# Antibody side chains at the surface of a putative tail protein

The target was a putative tail protein from Pseudomonadota, possibly a single domain of it. The site was largely helical, combining acidic side chains, exposed phenylalanines and a short loop.

Target sequence: MKPILCLDFDGVIHSYNSGWKGARNIPDSPVDGAIEFLEDATSDFDVQIFSSRSNQWGGRRAMRKWLFKHIAIFFSEDPNPKANMHDSGFTSCTQELMMKIKFPNKKPPAMIGLDDRVLTFSGEWPDMEKLKNFKPWNKKGDKA

Starting antibody Fv: VH: EVQLVESGGGLVQPGGSLRLSCAASGFTFRKAIMHWVRQAPGKGLEWVGLIAPLISKTIYDPKFQDRATISADNSKNTAYLQMNSLRAEDTAVYYCARYLNGALAYWGQGTLVTVSS VL: DIQMTQSPSSLSASVGDRVTITCRASRDVDGSLNWYQQKPGKAPKVLIYYASNLAEGVPSRFSGSGSGTDYTLTISSLQPEDFATYYCLQMSDLPYTFGQGTKVEIK

Co-folded model of the target and the binder:
Amino acid sequence: MKPILCLDFDGVIHSYNSGWKGARNIPDSPVDGAIEFLEDATSDFDVQIFSSRSNQWGGRRAMRKWLFKHIAIFFSEDPNPKANMHDSGFTSCTQELMMKIKFPNKKPPAMIGLDDRVLTFSGEWPDMEKLKNFKPWNKKGDKA
Amino acid sequence: EVQLVESGGGLVQPGGSLRLSCAASGFTFRKAIMHWVRQAPGKGLEWVGLIAPLISKTIYDPKFQDRATISADNSKNTAYLQMNSLRAEDTAVYYCARYLNGALAYWGQGTLVTVSS
Amino acid sequence: DIQMTQSPSSLSASVGDRVTITCRASRDVDGSLNWYQQKPGKAPKVLIYYASNLAEGVPSRFSGSGSGTDYTLTISSLQPEDFATYYCLQMSDLPYTFGQGTKVEIK
């Protein structure tokens, strides 16, 4: 039985450069290397994506559609893989990776997680200014 | 530039086995979907199967499922077709092809397998 | 399996003629149909993908059309270098299946 790896979506898998556009609107590309990471991770982990979108109407379906699209772009090397999407062998390959990834509606009992808006707790309480000034990895140079 | 070079063809006896290689360059092999297609002398084209190397996904025409194995080695940018229990009807030129844009867009030169009793 | 039937099996035509080759599928292939040219002793070369899109480097005299079960490859003005066998391939349903081929001879 593989241990669970819990992945946040926005700012981890989804680049989230446009900010929040509603649970069903996912306008940005993946973070560089995300599709390859997901493939590698499914070999060793039960990979589950859990997000603030996960409990909102249509949020999990939107994340599944978005991820399927971007796996298809990855395999086709074409940002608009329309012809490929009509090909059963191609879509079967895309679906093979998709079926290894779960989208639970509640936080799973994960061994470990990736999330752009958390700190690893060391057993010592952080300074409140560190928390107040926290910036995720993709916002450190761009925004206050 | 995309290049596909098949090798490993030759003369085999009925009941024998052969492993064909398809060495690839000019694209990211591990992301690709690779196909095997064969053509008996004077005959049409016949699809054998495919592999997506990244996920080790293979799909075969059921006619070959029990005696063909398609595999890939990402470190060598090479796809393989292993054929067992060969018969005279398996005599053909075997091509590998790279799938792109809903088609078999790039083909190797082919390698001839001759199965003679 | 989807059976692909090409018509005609062979034809002879003169340079400059308009040539039409048809491919009929036993079931709807949803535009997932390709056309390939194969010259003697050579690997096939893709001409048309997704029914009507011209592949890179293919002369504009080649065109594809059709939908559902009926697809057509047209050569608007046959050239001497178009002597070849032409195949359709459906990639809608597994296993993928080729048509039996159409041999084009130039007179």

The structures and effects on binding described here were all predicted by computer rather than measured. Antibody residues carry the prefix H: (heavy) or L: (light) and are numbered sequentially along each chain; unprefixed residues belong to the target. Each variant was compared with the parent sequence, the best design up to that point.

## The rim of the interface

H:N101K, in CDR-H3, was expected to leave affinity essentially unchanged. The asparagine had only grazed D78, A83 and N84, whereas lysine lay against D78 and made a backbone hydrogen bond with S76. These contacts brought no evident advantage, and the edit was dropped.

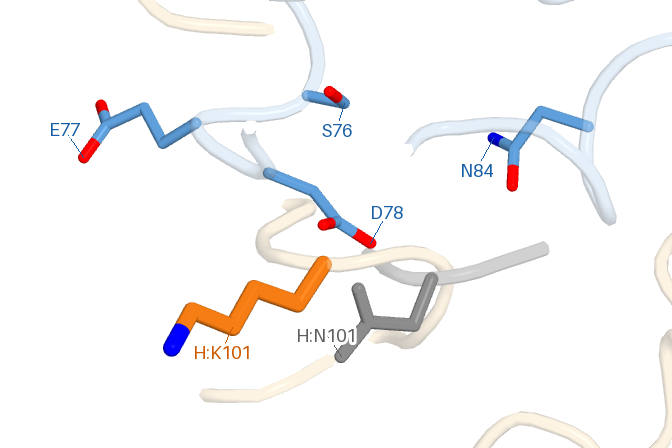
H:N101K is shown near S76, E77, D78 and N84, with the old side chain gray, the new one orange and target residues blue. In every panel, a dashed line is a polar contact in that particular model; the text follows the consensus of the predictions, so the two can differ.

Pairing H:K57H in CDR-H2 with L:S32N in CDR-L1 was also predicted to be neutral. Histidine gave up the salt bridge to E96 but still rested on C93 and E96 and hydrogen-bonded to S92. L:N32 replaced packing against H86 with a bond to its backbone. Neither edit was kept.

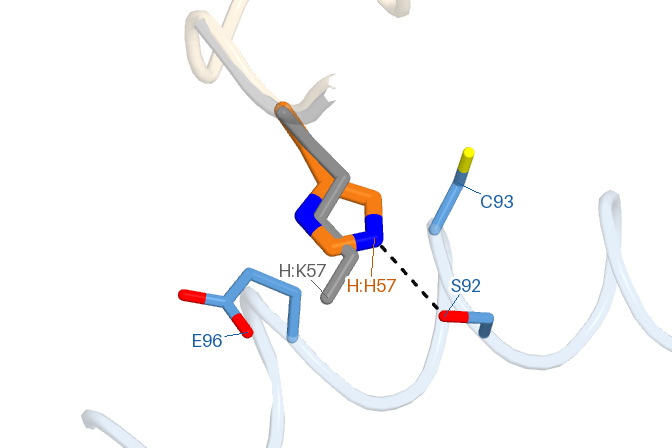
H:K57H is shown with S92, C93 and E96.

No change in affinity was expected from H:T28S. Both side chains merely brushed E77 from CDR-H1, so the lost methyl group probably had little to do.

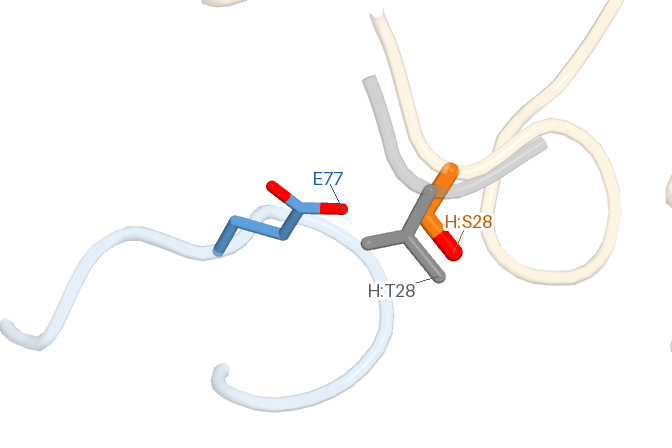
H:T28S is shown beside E77.

H:R30E with L:D30S likewise left predicted affinity where it was. The charge reversal in CDR-H1 removed a salt bridge to E36, and the serine in CDR-L1 lost aspartate's hydrogen bond to H86. Both peripheral bonds appeared dispensable, and the parent sequence stood.

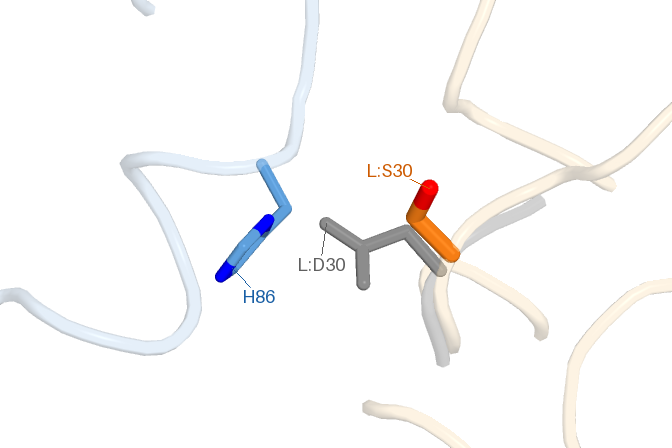
L:D30S is shown beside H86.

## The phenylalanine patch and the surface around D87

H:L54K, in CDR-H2, was expected to reduce affinity and was discarded. Leucine had nestled against E39, F74 and F75. Lysine formed salt bridges with E39 and D40 but left both aromatic rings, suggesting that exposed ion pairs could not repay the loss of hydrophobic contact.

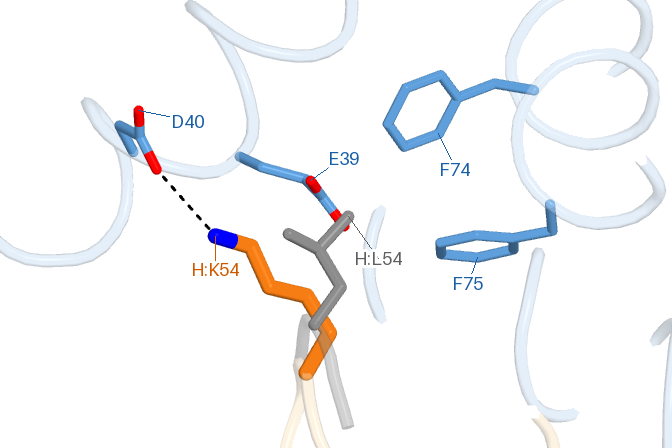
H:L54K is shown with E39, D40, F74 and F75.

L:M91K, in CDR-L3, was expected to enhance affinity and entered the parent sequence. Methionine had lain against D87 while its backbone bonded to S88. Lysine preserved both contacts and added a salt bridge to D87 and another backbone hydrogen bond to S88. Elsewhere, H:G102 gained a backbone bond to N84. The benefit plausibly came from giving the D87 carboxylate a polar partner without sacrificing packing.

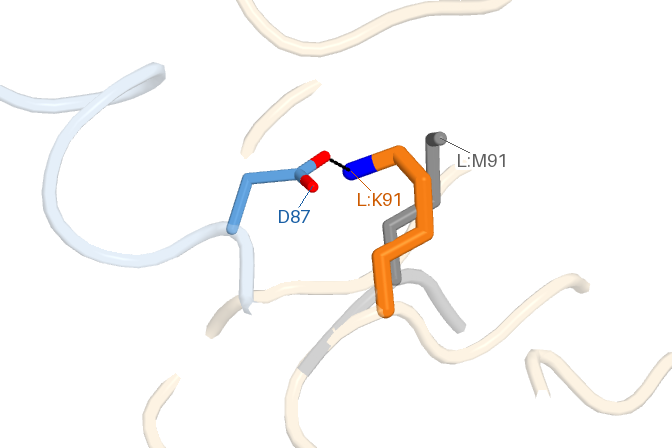
L:M91K is shown against D87.

Affinity was expected to hold steady with H:N101Q and L:S92G. Glutamine reproduced the packing and hydrogen bond that asparagine now made with D78. Glycine in CDR-L3 lost a backbone bond to S88, apparently at little cost. Neither was retained.

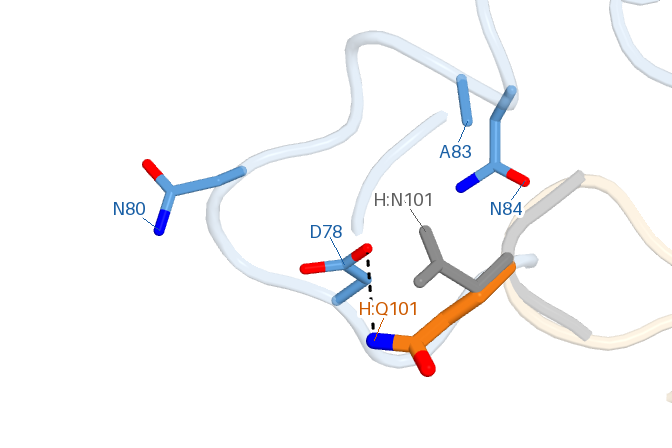
H:N101Q is shown with D78, N80, A83 and N84.

The combination of H:F27W and H:Y99R made no appreciable difference to predicted affinity. H:F27 had scarcely reached E77, and tryptophan found no stable contact. In CDR-H3, tyrosine had packed against N84, D87 and F90. Arginine kept the F90 contact and a hydrogen bond to N84 while forming a salt bridge with D87, so it seemed to engage the same surface by different chemistry.

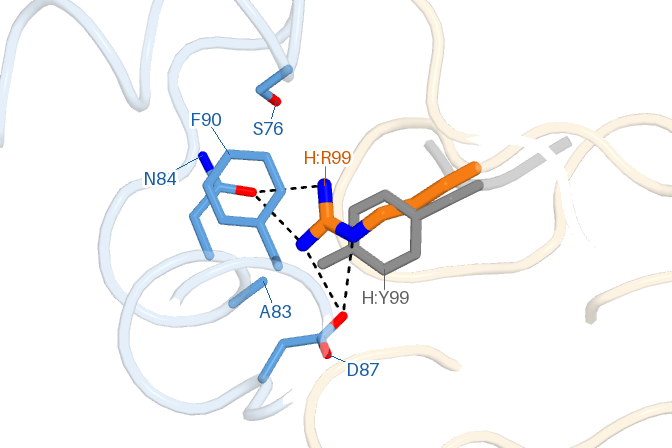
H:Y99R is shown with S76, A83, N84, D87 and F90.

H:I33K together with L:K91H was expected to reduce affinity sharply, and the modelled antibody adopted a different pose. In CDR-H1, isoleucine had covered F90 and C93, but lysine reached only F90. Histidine lost the contacts with D87 and S88 and only skimmed A83 and N84. A charge on a hydrophobic patch or a poorly fitting ring beside D87 could each have been responsible. Both edits were rejected.

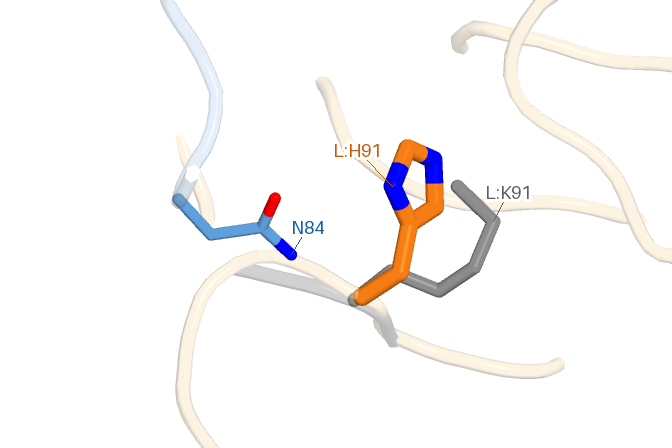
L:K91H is shown near N84, with the old binder laid onto the new pose.

## Contacts along H86 to F90

For H:L100V with L:Y96F, the expected affinity matched that of the parent sequence. H:L100 had been marginal to E77, and valine made no lasting contact. Phenylalanine in CDR-L3 stayed against G89 but could not hydrogen-bond to D87 or the G89 backbone, suggesting that the tyrosine hydroxyl was not essential.

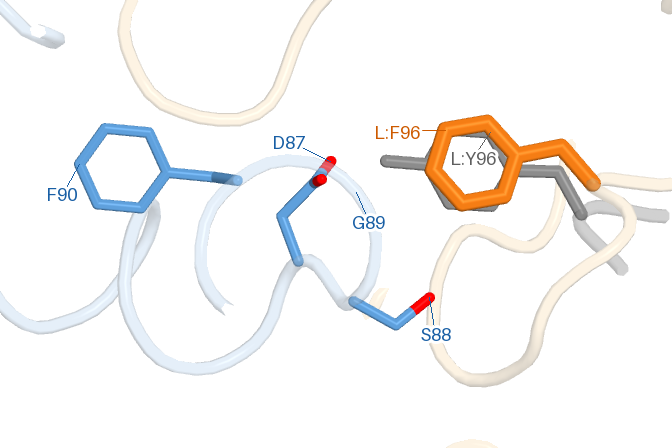
L:Y96F is shown with D87, S88, G89 and F90.

L:K91N and L:D93L were together expected to have little effect on affinity. Asparagine replaced the D87 salt bridge with a hydrogen bond and kept both the packing and the backbone bonds to S88. L:L93, like the aspartate before it, hardly met S88. A neutral hydrogen-bond donor therefore seemed able to serve D87, although L:K91 remained in the parent sequence.

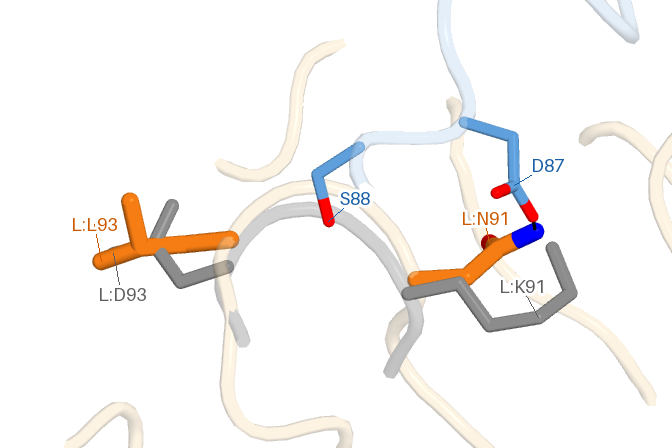
L:K91N and L:D93L are shown with D87 and S88.

The alanine pair L:S32A and L:D93A was also neutral in predicted affinity. L:A32 still rested on H86 without serine's bond to its backbone, and L:A93 remained at the fringe of S88. Neither polar side chain appeared necessary, but the edits offered no gain and were dropped.

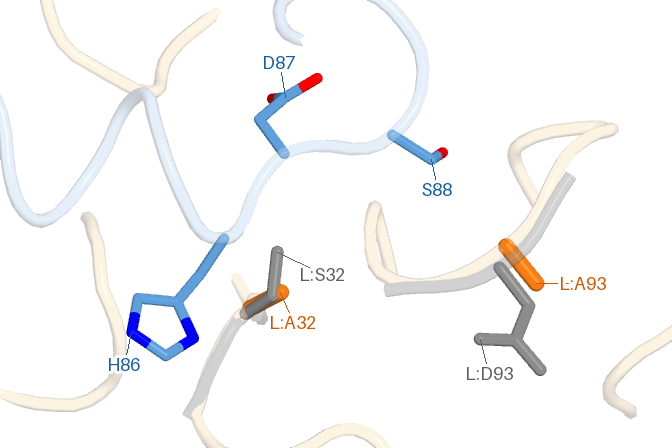
L:S32A and L:D93A are shown with H86, D87 and S88.

Combining H:Y99F with L:S32T was not expected to shift affinity. Phenylalanine stayed against N84 and F90 but lost the N84 hydrogen bond and contact with D87. Threonine packed against H86 and D87 without bonding to the H86 backbone. The retained packing may have sufficed, and the parent sequence was unchanged.

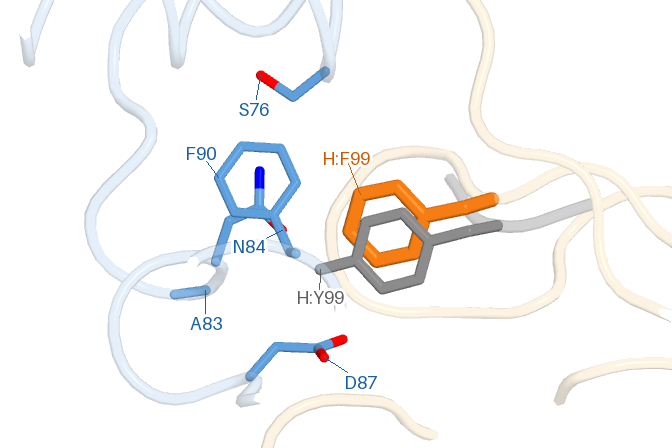
H:Y99F is shown with S76, A83, N84, D87 and F90.

## The helical faces beneath CDR-H2 and CDR-H3

H:K57Y with L:D30T was expected to enhance affinity, and both were carried forward. Tyrosine surrendered the E96 salt bridge but spread across S92, C93 and E96. Threonine hydrogen-bonded to H86, which aspartate now only grazed. Broader coverage of the helix was a plausible benefit, but histidine had reached the same residues in a neutral variant, and neither edit was tested alone.

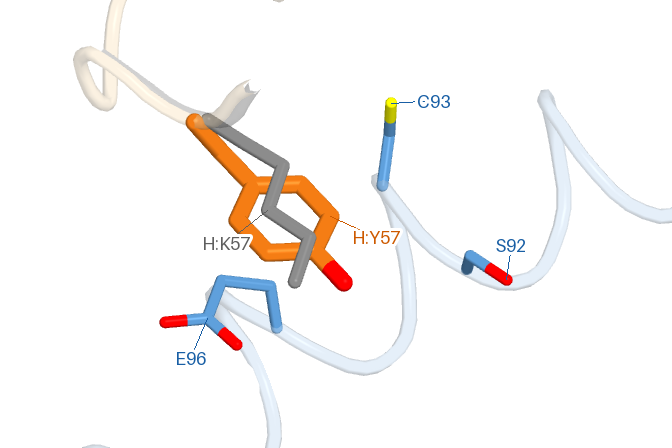
H:K57Y is shown with S92, C93 and E96.

H:L54R with H:Y99F was expected to enhance affinity further, and the pair joined the parent sequence. Arginine lost leucine's contact with F74 but formed a salt bridge to E39 and, unlike the earlier lysine, stayed against F75. Phenylalanine shed hydrogen bonds to N84 and D87 while still packing against both and against F90. Combining charge pairing with aromatic contact may have favored arginine, though the gain could not be assigned to either edit.

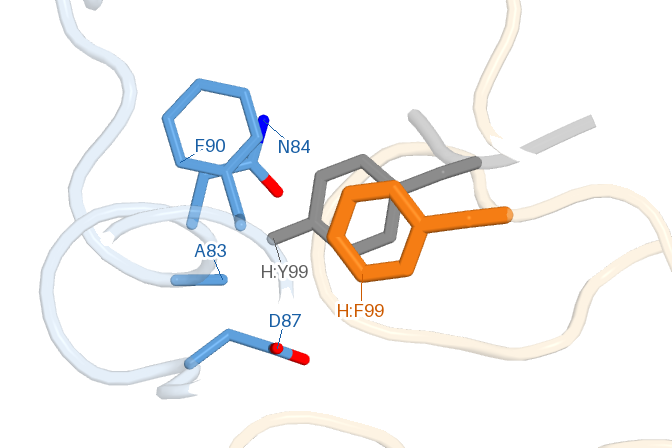
H:Y99F is shown with A83, N84, D87 and F90.

A reduction in affinity was expected from H:F99L, which was not kept. Leucine retained F90 but no longer reached N84 or D87. Tyrosine, phenylalanine and arginine had each engaged F90 and at least N84, suggesting that this position needed reach as well as nonpolar surface.

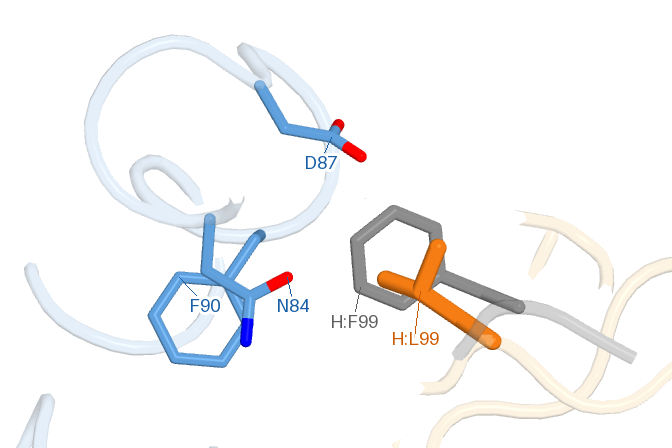
H:F99L is shown with N84, D87 and F90.

H:Y57N with H:G102I was also expected to reduce affinity, and both were discarded. Asparagine touched only E96, uncovering S92 and C93. Isoleucine in CDR-H3 kept the backbone bond to N84 and added packing against A83, H86 and D87, but L:Y49 lost contact with A83 and L:Y50 with K82. Either poorer helix coverage or crowding of the light chain might have explained the decline.

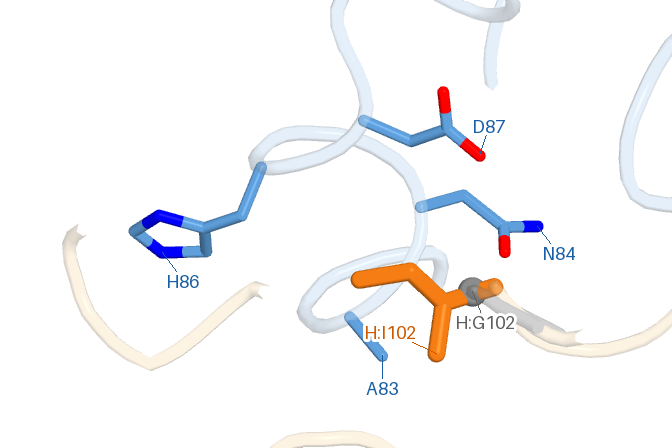
H:G102I is shown with A83, N84, H86 and D87.

## What the target favored

The best design carried H:L54R, H:K57Y, H:Y99F, L:D30T and L:M91K. Its interface was modelled with confidence, and its expected affinity was far higher than that of the starting antibody.

Final sequence: VH: EVQLVESGGGLVQPGGSLRLSCAASGFTFRKAIMHWVRQAPGKGLEWVGLIAPRISYTIYDPKFQDRATISADNSKNTAYLQMNSLRAEDTAVYYCARFLNGALAYWGQGTLVTVSS VL: DIQMTQSPSSLSASVGDRVTITCRASRDVTGSLNWYQQKPGKAPKVLIYYASNLAEGVPSRFSGSGSGTDYTLTISSLQPEDFATYYCLQKSDLPYTFGQGTKVEIK

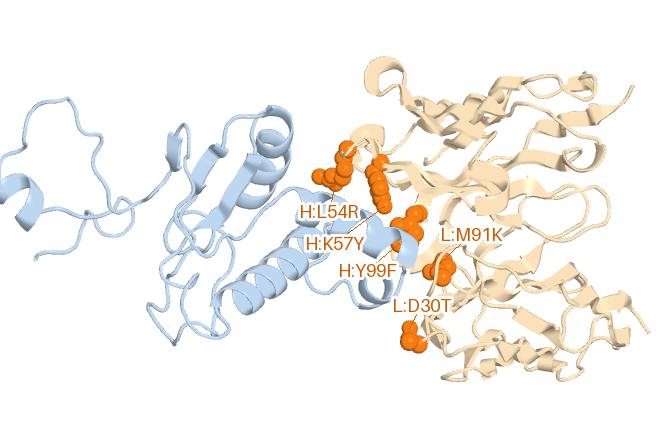
The final complex is shown with the target pale blue, the binder pale orange and side chains that differ from the start as orange spheres.

The predictions favored a polar partner for D87 at light position 91, lysine or apparently asparagine, with the CDR-L3 backbone bonded to S88. Heavy position 99 called for a large side chain spanning N84 and F90, for which phenylalanine served without a hydroxyl. The best design also placed isoleucine at heavy position 33 over F90 and C93, tyrosine at 57 along S92, C93 and E96, and arginine at 54 between E39 and F75, although these preferences rested on paired edits. Rim positions, including heavy 28, 30 and 101 and light 32 and 93, tolerated the substitutions tried.

The predictions argued against trading away both phenylalanine contacts for salt bridges at heavy 54, and against shortening heavy 99 to leucine. They also disfavored H:I33K with L:K91H, and H:Y57N with H:G102I. Added charge was predicted to help where the surrounding packing survived, and even there it did not guarantee a gain.